Researcher: Which surface does the binder cover on this gp6-like head-tail connector protein from a Bacteroidales phage?
The target sequence is: MELYVSVEALKAHLNVDYDNDDDYLESLSATAQASIEKYIQRPLSDCEKGGELNPMLIHAIKILAGGFYANREPVAYANAQPLPYTLDYLVRPFIKYT
The starting binder, an 80-residue miniprotein, is: SDVEREVRALLRALERIIRRVRRLRRRARDPRRRLFLKDIIEGAKEAYKWVRKLGEEDDFDEEDREIVEEVIRQIEKLIQ

Folding the sequences together gives this model.
């Protein structure tokens, strides 16, 4: 799966120095992307300008995936969770209203 | 131009809301609330950089403006 927030970028955000959690972090980043796409009802590619995803959504992915990581959430559980309301300021502006 | 004036107004609005959230964070004692306010500050700074970049590149349009205005409205709601 192609990620907007790489494992390396996510590790930098979380200040993680070990490689032990790389597969887990990859899965969480993918889960965060999918969750945001579900919430805004369109693919993240619709939110690109100049081939780059809007940096507010990049930040949202980092916050969401980082929260899952900090709580050591199983990927299946994280995938089933609704988007936290505390991310509304970053993701709500991108909702498709058709 | 009107676009340049609108970009400057939005940058000032983002600066004001960032300062307001920083003040709230300095007074907050709860670690969860402090982290939440930190995330808002960082998100608002990303919006600021984005508006500034698009303004400098002459690439700021109506949809971009609507997005930024909604971000500001959402932050105001969260910190009420």
């Amino acid at each position: 799966m192609e990620l907007y927030v790489s494992v390396e970028a996510l590790k930098a955000h979380l200040n993680v120095d070990y490689d032990n959690d790389d597969d887990y972090l990859e899965s969480l980043s993918a889960t965060a992307q999918a969750s945001i796409e579900k919430y805004i009802q369109r693919p993240l590619s619709d939110c690109e300008k100049g081939g780059e995803l809007n940096p507010m959504l990049i930040h949202a992915i980092k916050i969401l995936a980082g929260g899952f990581y900090a709580n050591r959430e199983p990927v299946a559980y994280a995938n089933a969770q609704p988007l936290p309301y505390t991310l509304d300021y970053l993701v709500r502006p991108f909702i498709k209203y058709t | 131009s009107d676009v340049e004036r609108e970009v400057r107004a939005l940058l000032r609005a983002l600066e004001r809301i960032i300062r307001r959230v920083r003040r709230l964070r300095r007074r907050a004692r709860d670690p969860r609330r402090r982290l939440f306010l930190k995330d808002i500050i960082e998100g608002a700074k990303e919006a600021y950089k984005w508006v500034r970049k698009l303004g400098e590149e002459d690439d700021f349009d109506e949809e971009d403006r609507e997005i930024v205005e909604e971000v500001i409205r959402q932050i105001e709601k969260l910190i009420q």

Modeller: Its second and third helices lie across a mostly helical patch that includes target M56, H59, T86, Y89 and P93, with target K49 and E52 in a loop alongside. Every structure and outcome here is a computed prediction, with no laboratory measurement behind it.

Researcher: The first trial is D30S, in a binder loop. How would it affect the interaction?

Modeller: It is predicted to strengthen it, so D30S enters the working design. Neither aspartate nor serine has a lasting contact with the target, and the contacts leave the gain unexplained.

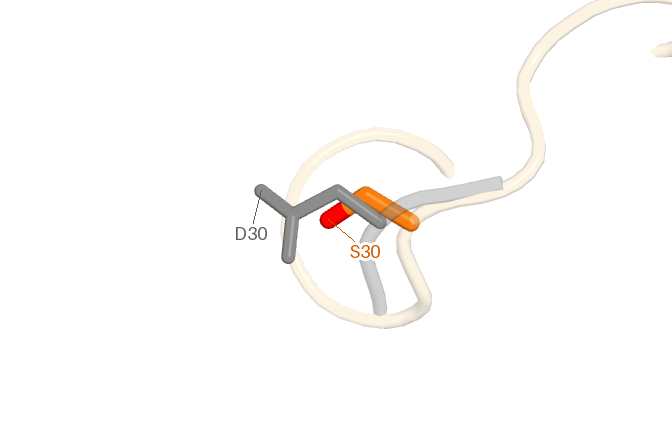
D30S is shown with no target residue near enough to draw; close-ups colour the old side chain gray, the new one orange and target residues blue. Here and below, any dashes link polar atoms that lie close in one sampled model; some don't hold up in repeat predictions, and the text doesn't count them.

Researcher: Could F36Y in helix 2, together with E63L in helix 3, cost the binder some grip?

Modeller: Yes, the predicted grip loosens, and both are dropped. Binder position 36 rests against target T86 with either ring, while position 63 makes no consistent contact in either form. The added hydroxyl or the lost charge might matter, but this trial cannot separate them.

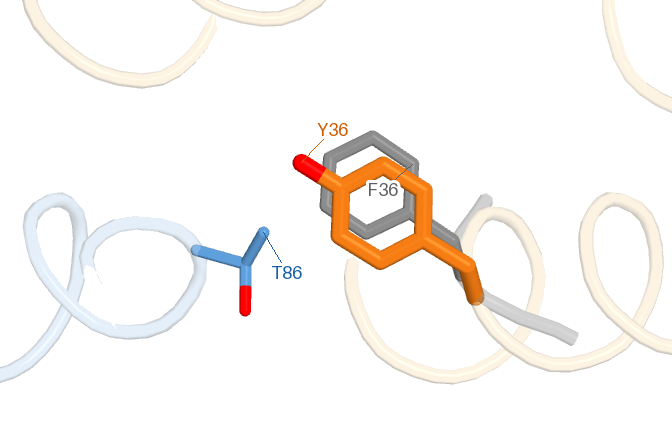
F36Y is shown beside target T86.

Researcher: If D39N and A47K, both in helix 2, were the only differences from the working design, would binding stay the same?

Modeller: No, predicted binding falls sharply, and the pair is discarded. In the working design, binder D39 makes hydrogen bonds involving backbone atoms with target H59 and Y89 and touches I63, while binder A47 sits against target M56. The variant cannot be placed reliably on the target. Removing the carboxylate could disturb those bonds, or a long, charged lysine could crowd M56.

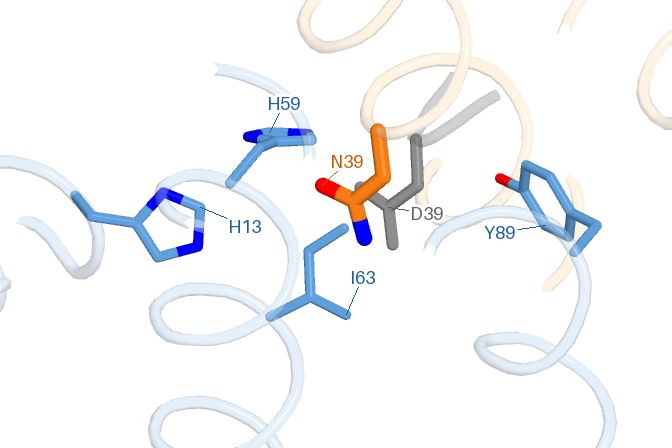
D39N is shown with target H13, H59, I63 and Y89.

Researcher: I need something at least as good as the working design. Does E42D in helix 2 with D64F in helix 3 clear that bar?

Modeller: No, it is predicted to fall far short, so neither stays. Binder E42 only grazes target H59, whereas binder D64 forms a salt bridge with target K49. Again no trustworthy bound arrangement emerges. Phenylalanine cannot make that bridge, a plausible cause, though D64F is not tested alone.

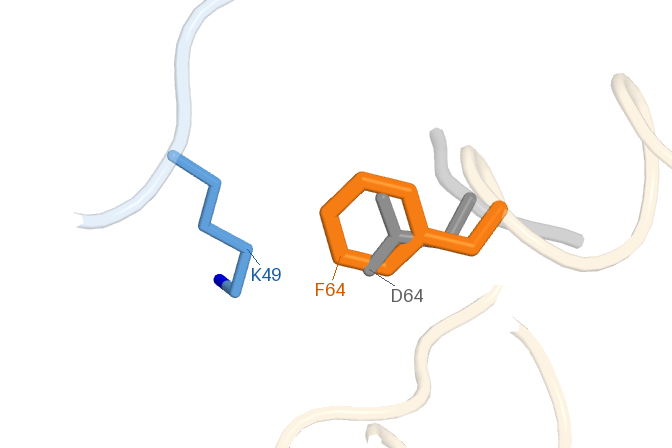
D64F is shown beside target K49.

Researcher: What would E42G alone do to the interaction?

Modeller: It likely wouldn't change the predicted binding, and E42 stays. Glycine, like glutamate, hardly reaches target H59. Binder E46 gains contact with target P55, M56 and H59, while binder V71 loses M56. The side chain at 42 seems dispensable.

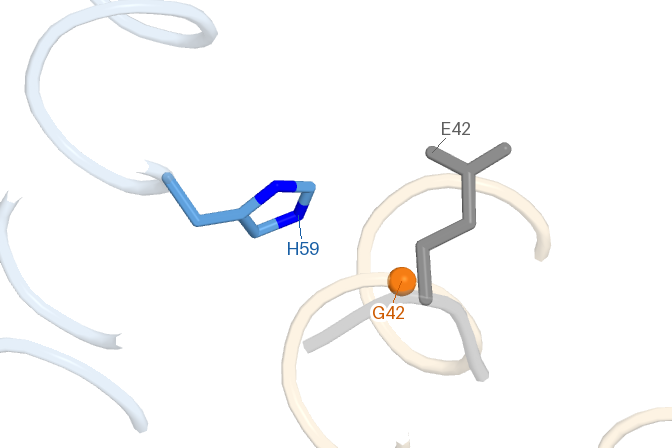
E42G is shown near target H59.

Researcher: Could E46R, also in helix 2, loosen the binder's hold?

Modeller: No, the modelled hold is about as before, and the change is not adopted. The glutamate just brushes target P55. Arginine lies against target H59 and hydrogen bonds to it, and binder L78 picks up target T86. But arginine also brings positive charge near target K62, and that repulsion may cancel the benefit.

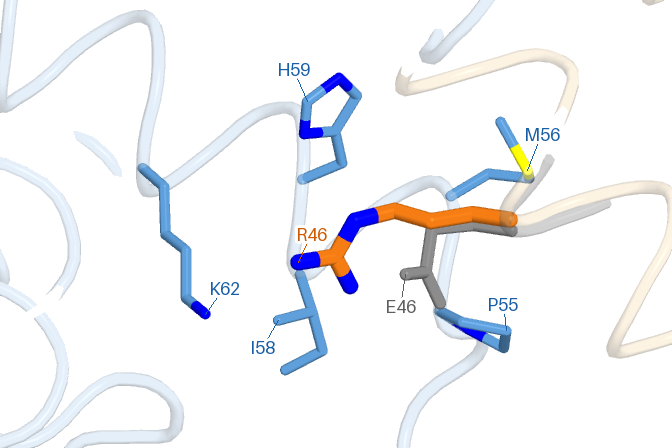
E46R is shown with target P55, M56, I58, H59 and K62.

Researcher: With E70L in helix 3 as the only difference, would binding hold steady?

Modeller: No, it is expected to decrease, so E70 remains. Both side chains meet target P93, and binder E46 even gains contact with target P55. A more hydrophobic side chain beside a proline apparently isn't enough; the lost negative charge may matter.

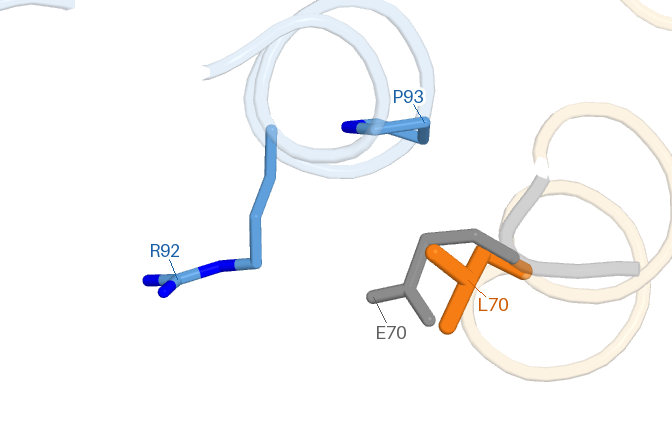
E70L is shown with target R92 and P93.

Researcher: Does F36L in helix 2, combined with L78M in helix 3, at least match the working design?

Modeller: Yes, it is predicted to surpass it, and both changes are carried forward. Leucine at 36 keeps phenylalanine's contact with target T86. At 78, leucine touches target Y89, while methionine reaches both Y89 and T86. These flexible nonpolar side chains may fit around T86 better, but neither can take the credit alone.

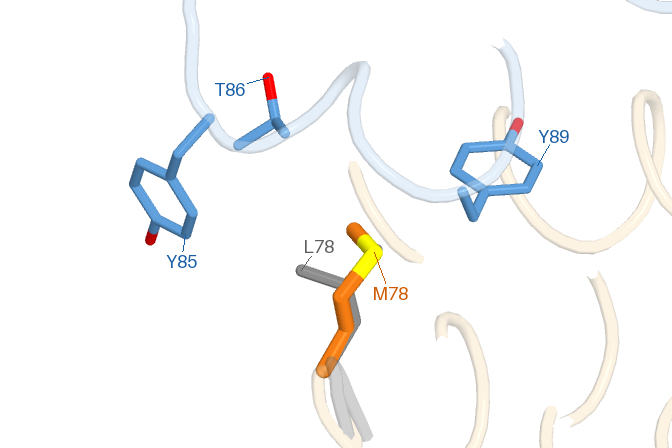
L78M is shown with target Y85, T86 and Y89.

Researcher: How would E70H alter the interaction?

Modeller: It would weaken it in the prediction, and is set aside. Histidine keeps target P93 and adds R92, and binder W50 gains target M56. However, binder Q74 loses R92, and binder D59 loses a salt bridge to target K49.

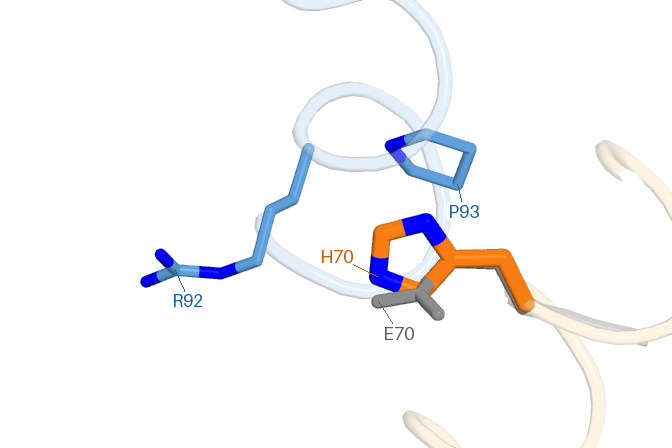
E70H is shown with target R92 and P93.

Researcher: Might E70K cost some grip?

Modeller: Yes, the computed grip weakens, so glutamate stays. Lysine still touches target P93, with the same shifts at binder W50, D59 and Q74 as for histidine. All three replacements remove a negative charge near target R92, suggesting a useful attraction, although no salt bridge from E70 appears.

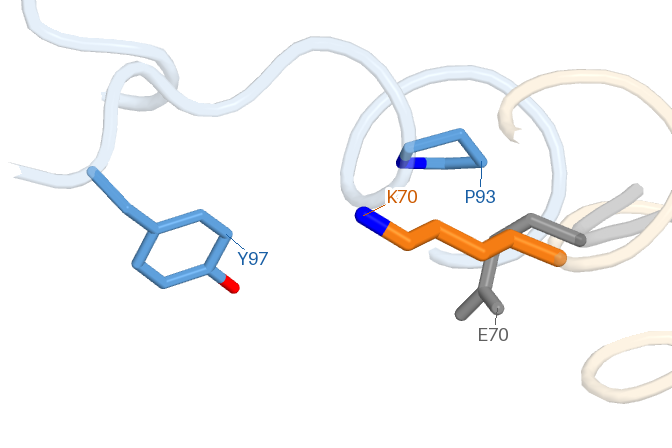
E70K is shown with target P93 and Y97.

Researcher: Would binding be unchanged with just I75P, in helix 3?

Modeller: No, predicted binding drops steeply, and I75 is retained. Proline touches target Y89 as isoleucine does, and binder V71 gains a backbone hydrogen bond with Y89. Yet binder D39 loses its links to target H59, I63 and Y89. Proline tends to distort helices, which could unsettle this region.

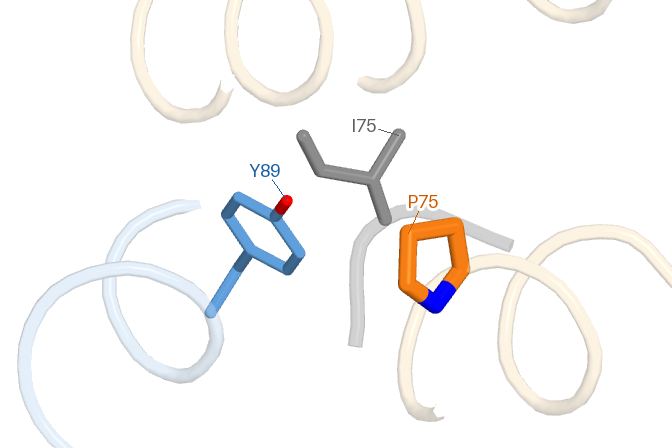
I75P is shown beside target Y89.

Researcher: Is E42I at least as good as the working design?

Modeller: Yes, it roughly matches it in the prediction, but is not taken up. Isoleucine makes fuller contact with target H59 than glutamate does, while binder Q74 loses target R92. Together with glycine's result, this suggests position 42 is tolerant.

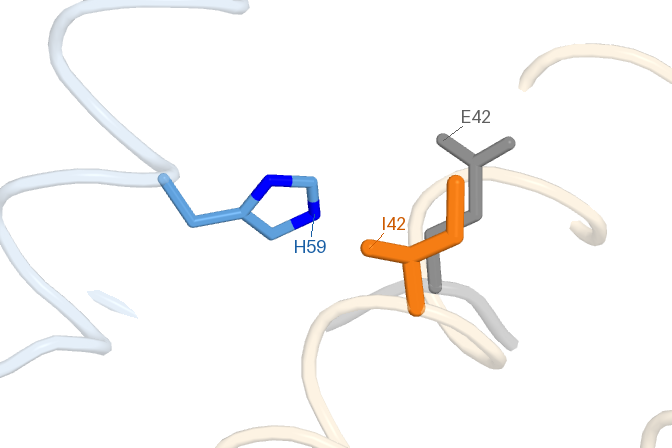
E42I is shown beside target H59.

Researcher: What would I75E do to the interaction?

Modeller: It is predicted to weaken it greatly, and is rejected. Glutamate still meets target Y89, and binder E42 gains target H59, but binder I40 loses Y89 and binder M78 loses T86. A charge is probably costly among the nonpolar side chains surrounding that ring.

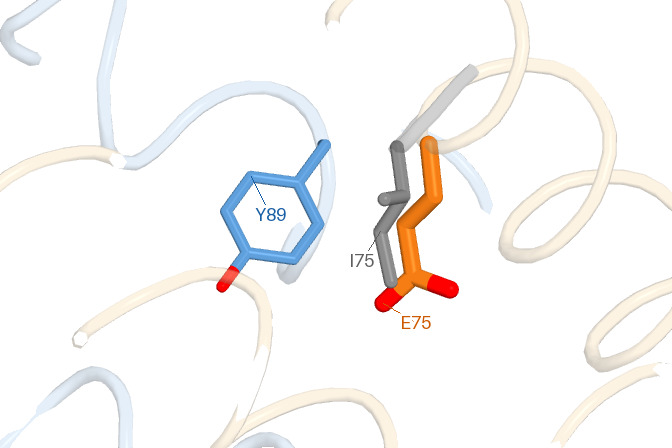
I75E is shown beside target Y89.

Researcher: Could I75F reduce the grip?

Modeller: Yes, the modelled grip loosens a great deal, so isoleucine stays. Phenylalanine keeps target Y89 and binder W50 gains target M56, but binder D39 loses its hydrogen bond with target H59. Since all three replacements touch Y89, the site seems to need isoleucine's size and shape as well as its hydrophobicity.

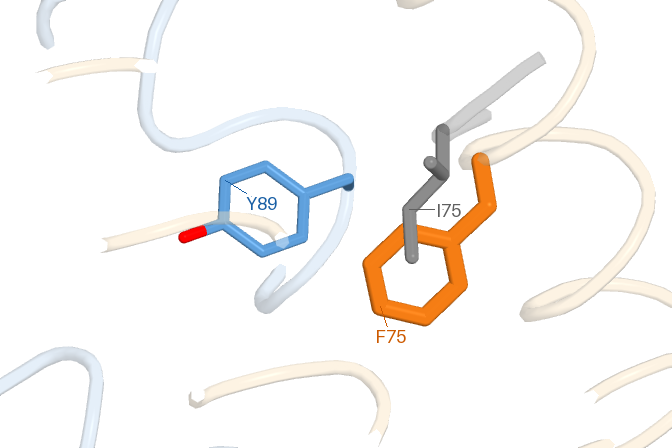
I75F is shown beside target Y89.

Researcher: If V71M in helix 3 were the sole change, would binding remain the same?

Modeller: No, it is predicted to increase, and V71M joins the working design. Valine touches target P93, whereas methionine spans target M56 and Y89. Binder I67 also gains M56 and P93. The longer side chain plausibly fills the space between the target's helices more completely.

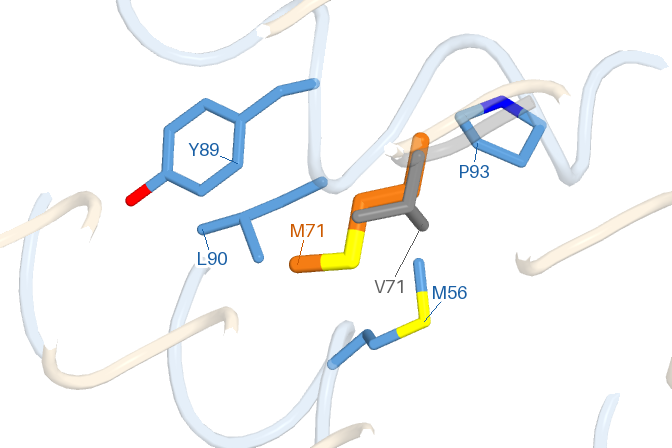
V71M is shown with target M56, Y89, L90 and P93.

Researcher: Does I40M, in helix 2, measure up to the working design?

Modeller: Yes, predicted binding is about equal, and I40 stays. Both residues lie against target Y89 and share a backbone hydrogen bond with it, so the extra reach seems to add nothing.

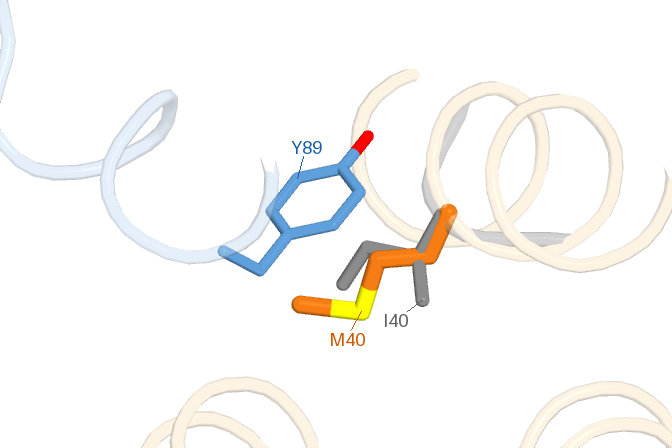
I40M is shown beside target Y89.

Researcher: Which design comes out best overall?

Modeller: The one carrying D30S, F36L, V71M and L78M. It has a confidently modelled interface and is predicted to bind far better than the start.
Its sequence is: SDVEREVRALLRALERIIRRVRRLRRRARSPRRRLLLKDIIEGAKEAYKWVRKLGEEDDFDEEDREIVEEMIRQIEKMIQ

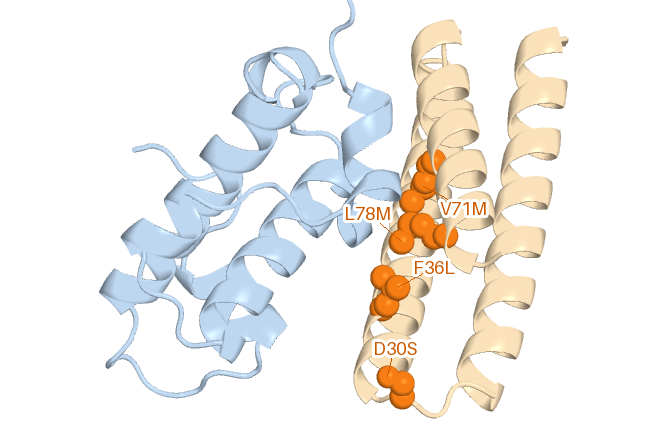
The final complex shows the target in pale blue and the binder in pale orange, with side chains that differ from the start as orange spheres.

Researcher: So what does this target want from a binder?

Modeller: The predictions favor well-fitted nonpolar side chains around target M56, T86 and Y89: methionine at binder 71, isoleucine at 75, isoleucine or methionine at 40, and L36 with M78 as a pair. They favor glutamate at 70, near target R92 and P93. Binder D39 by target H59 and Y89, a small A47 against M56, and D64 facing K49 look worth keeping, though each is changed only alongside another position. Binder 42 and 46 tolerate the changes tried, without gain. The predictions argue against leucine, histidine or lysine at 70, and most firmly against proline, glutamate or phenylalanine at 75.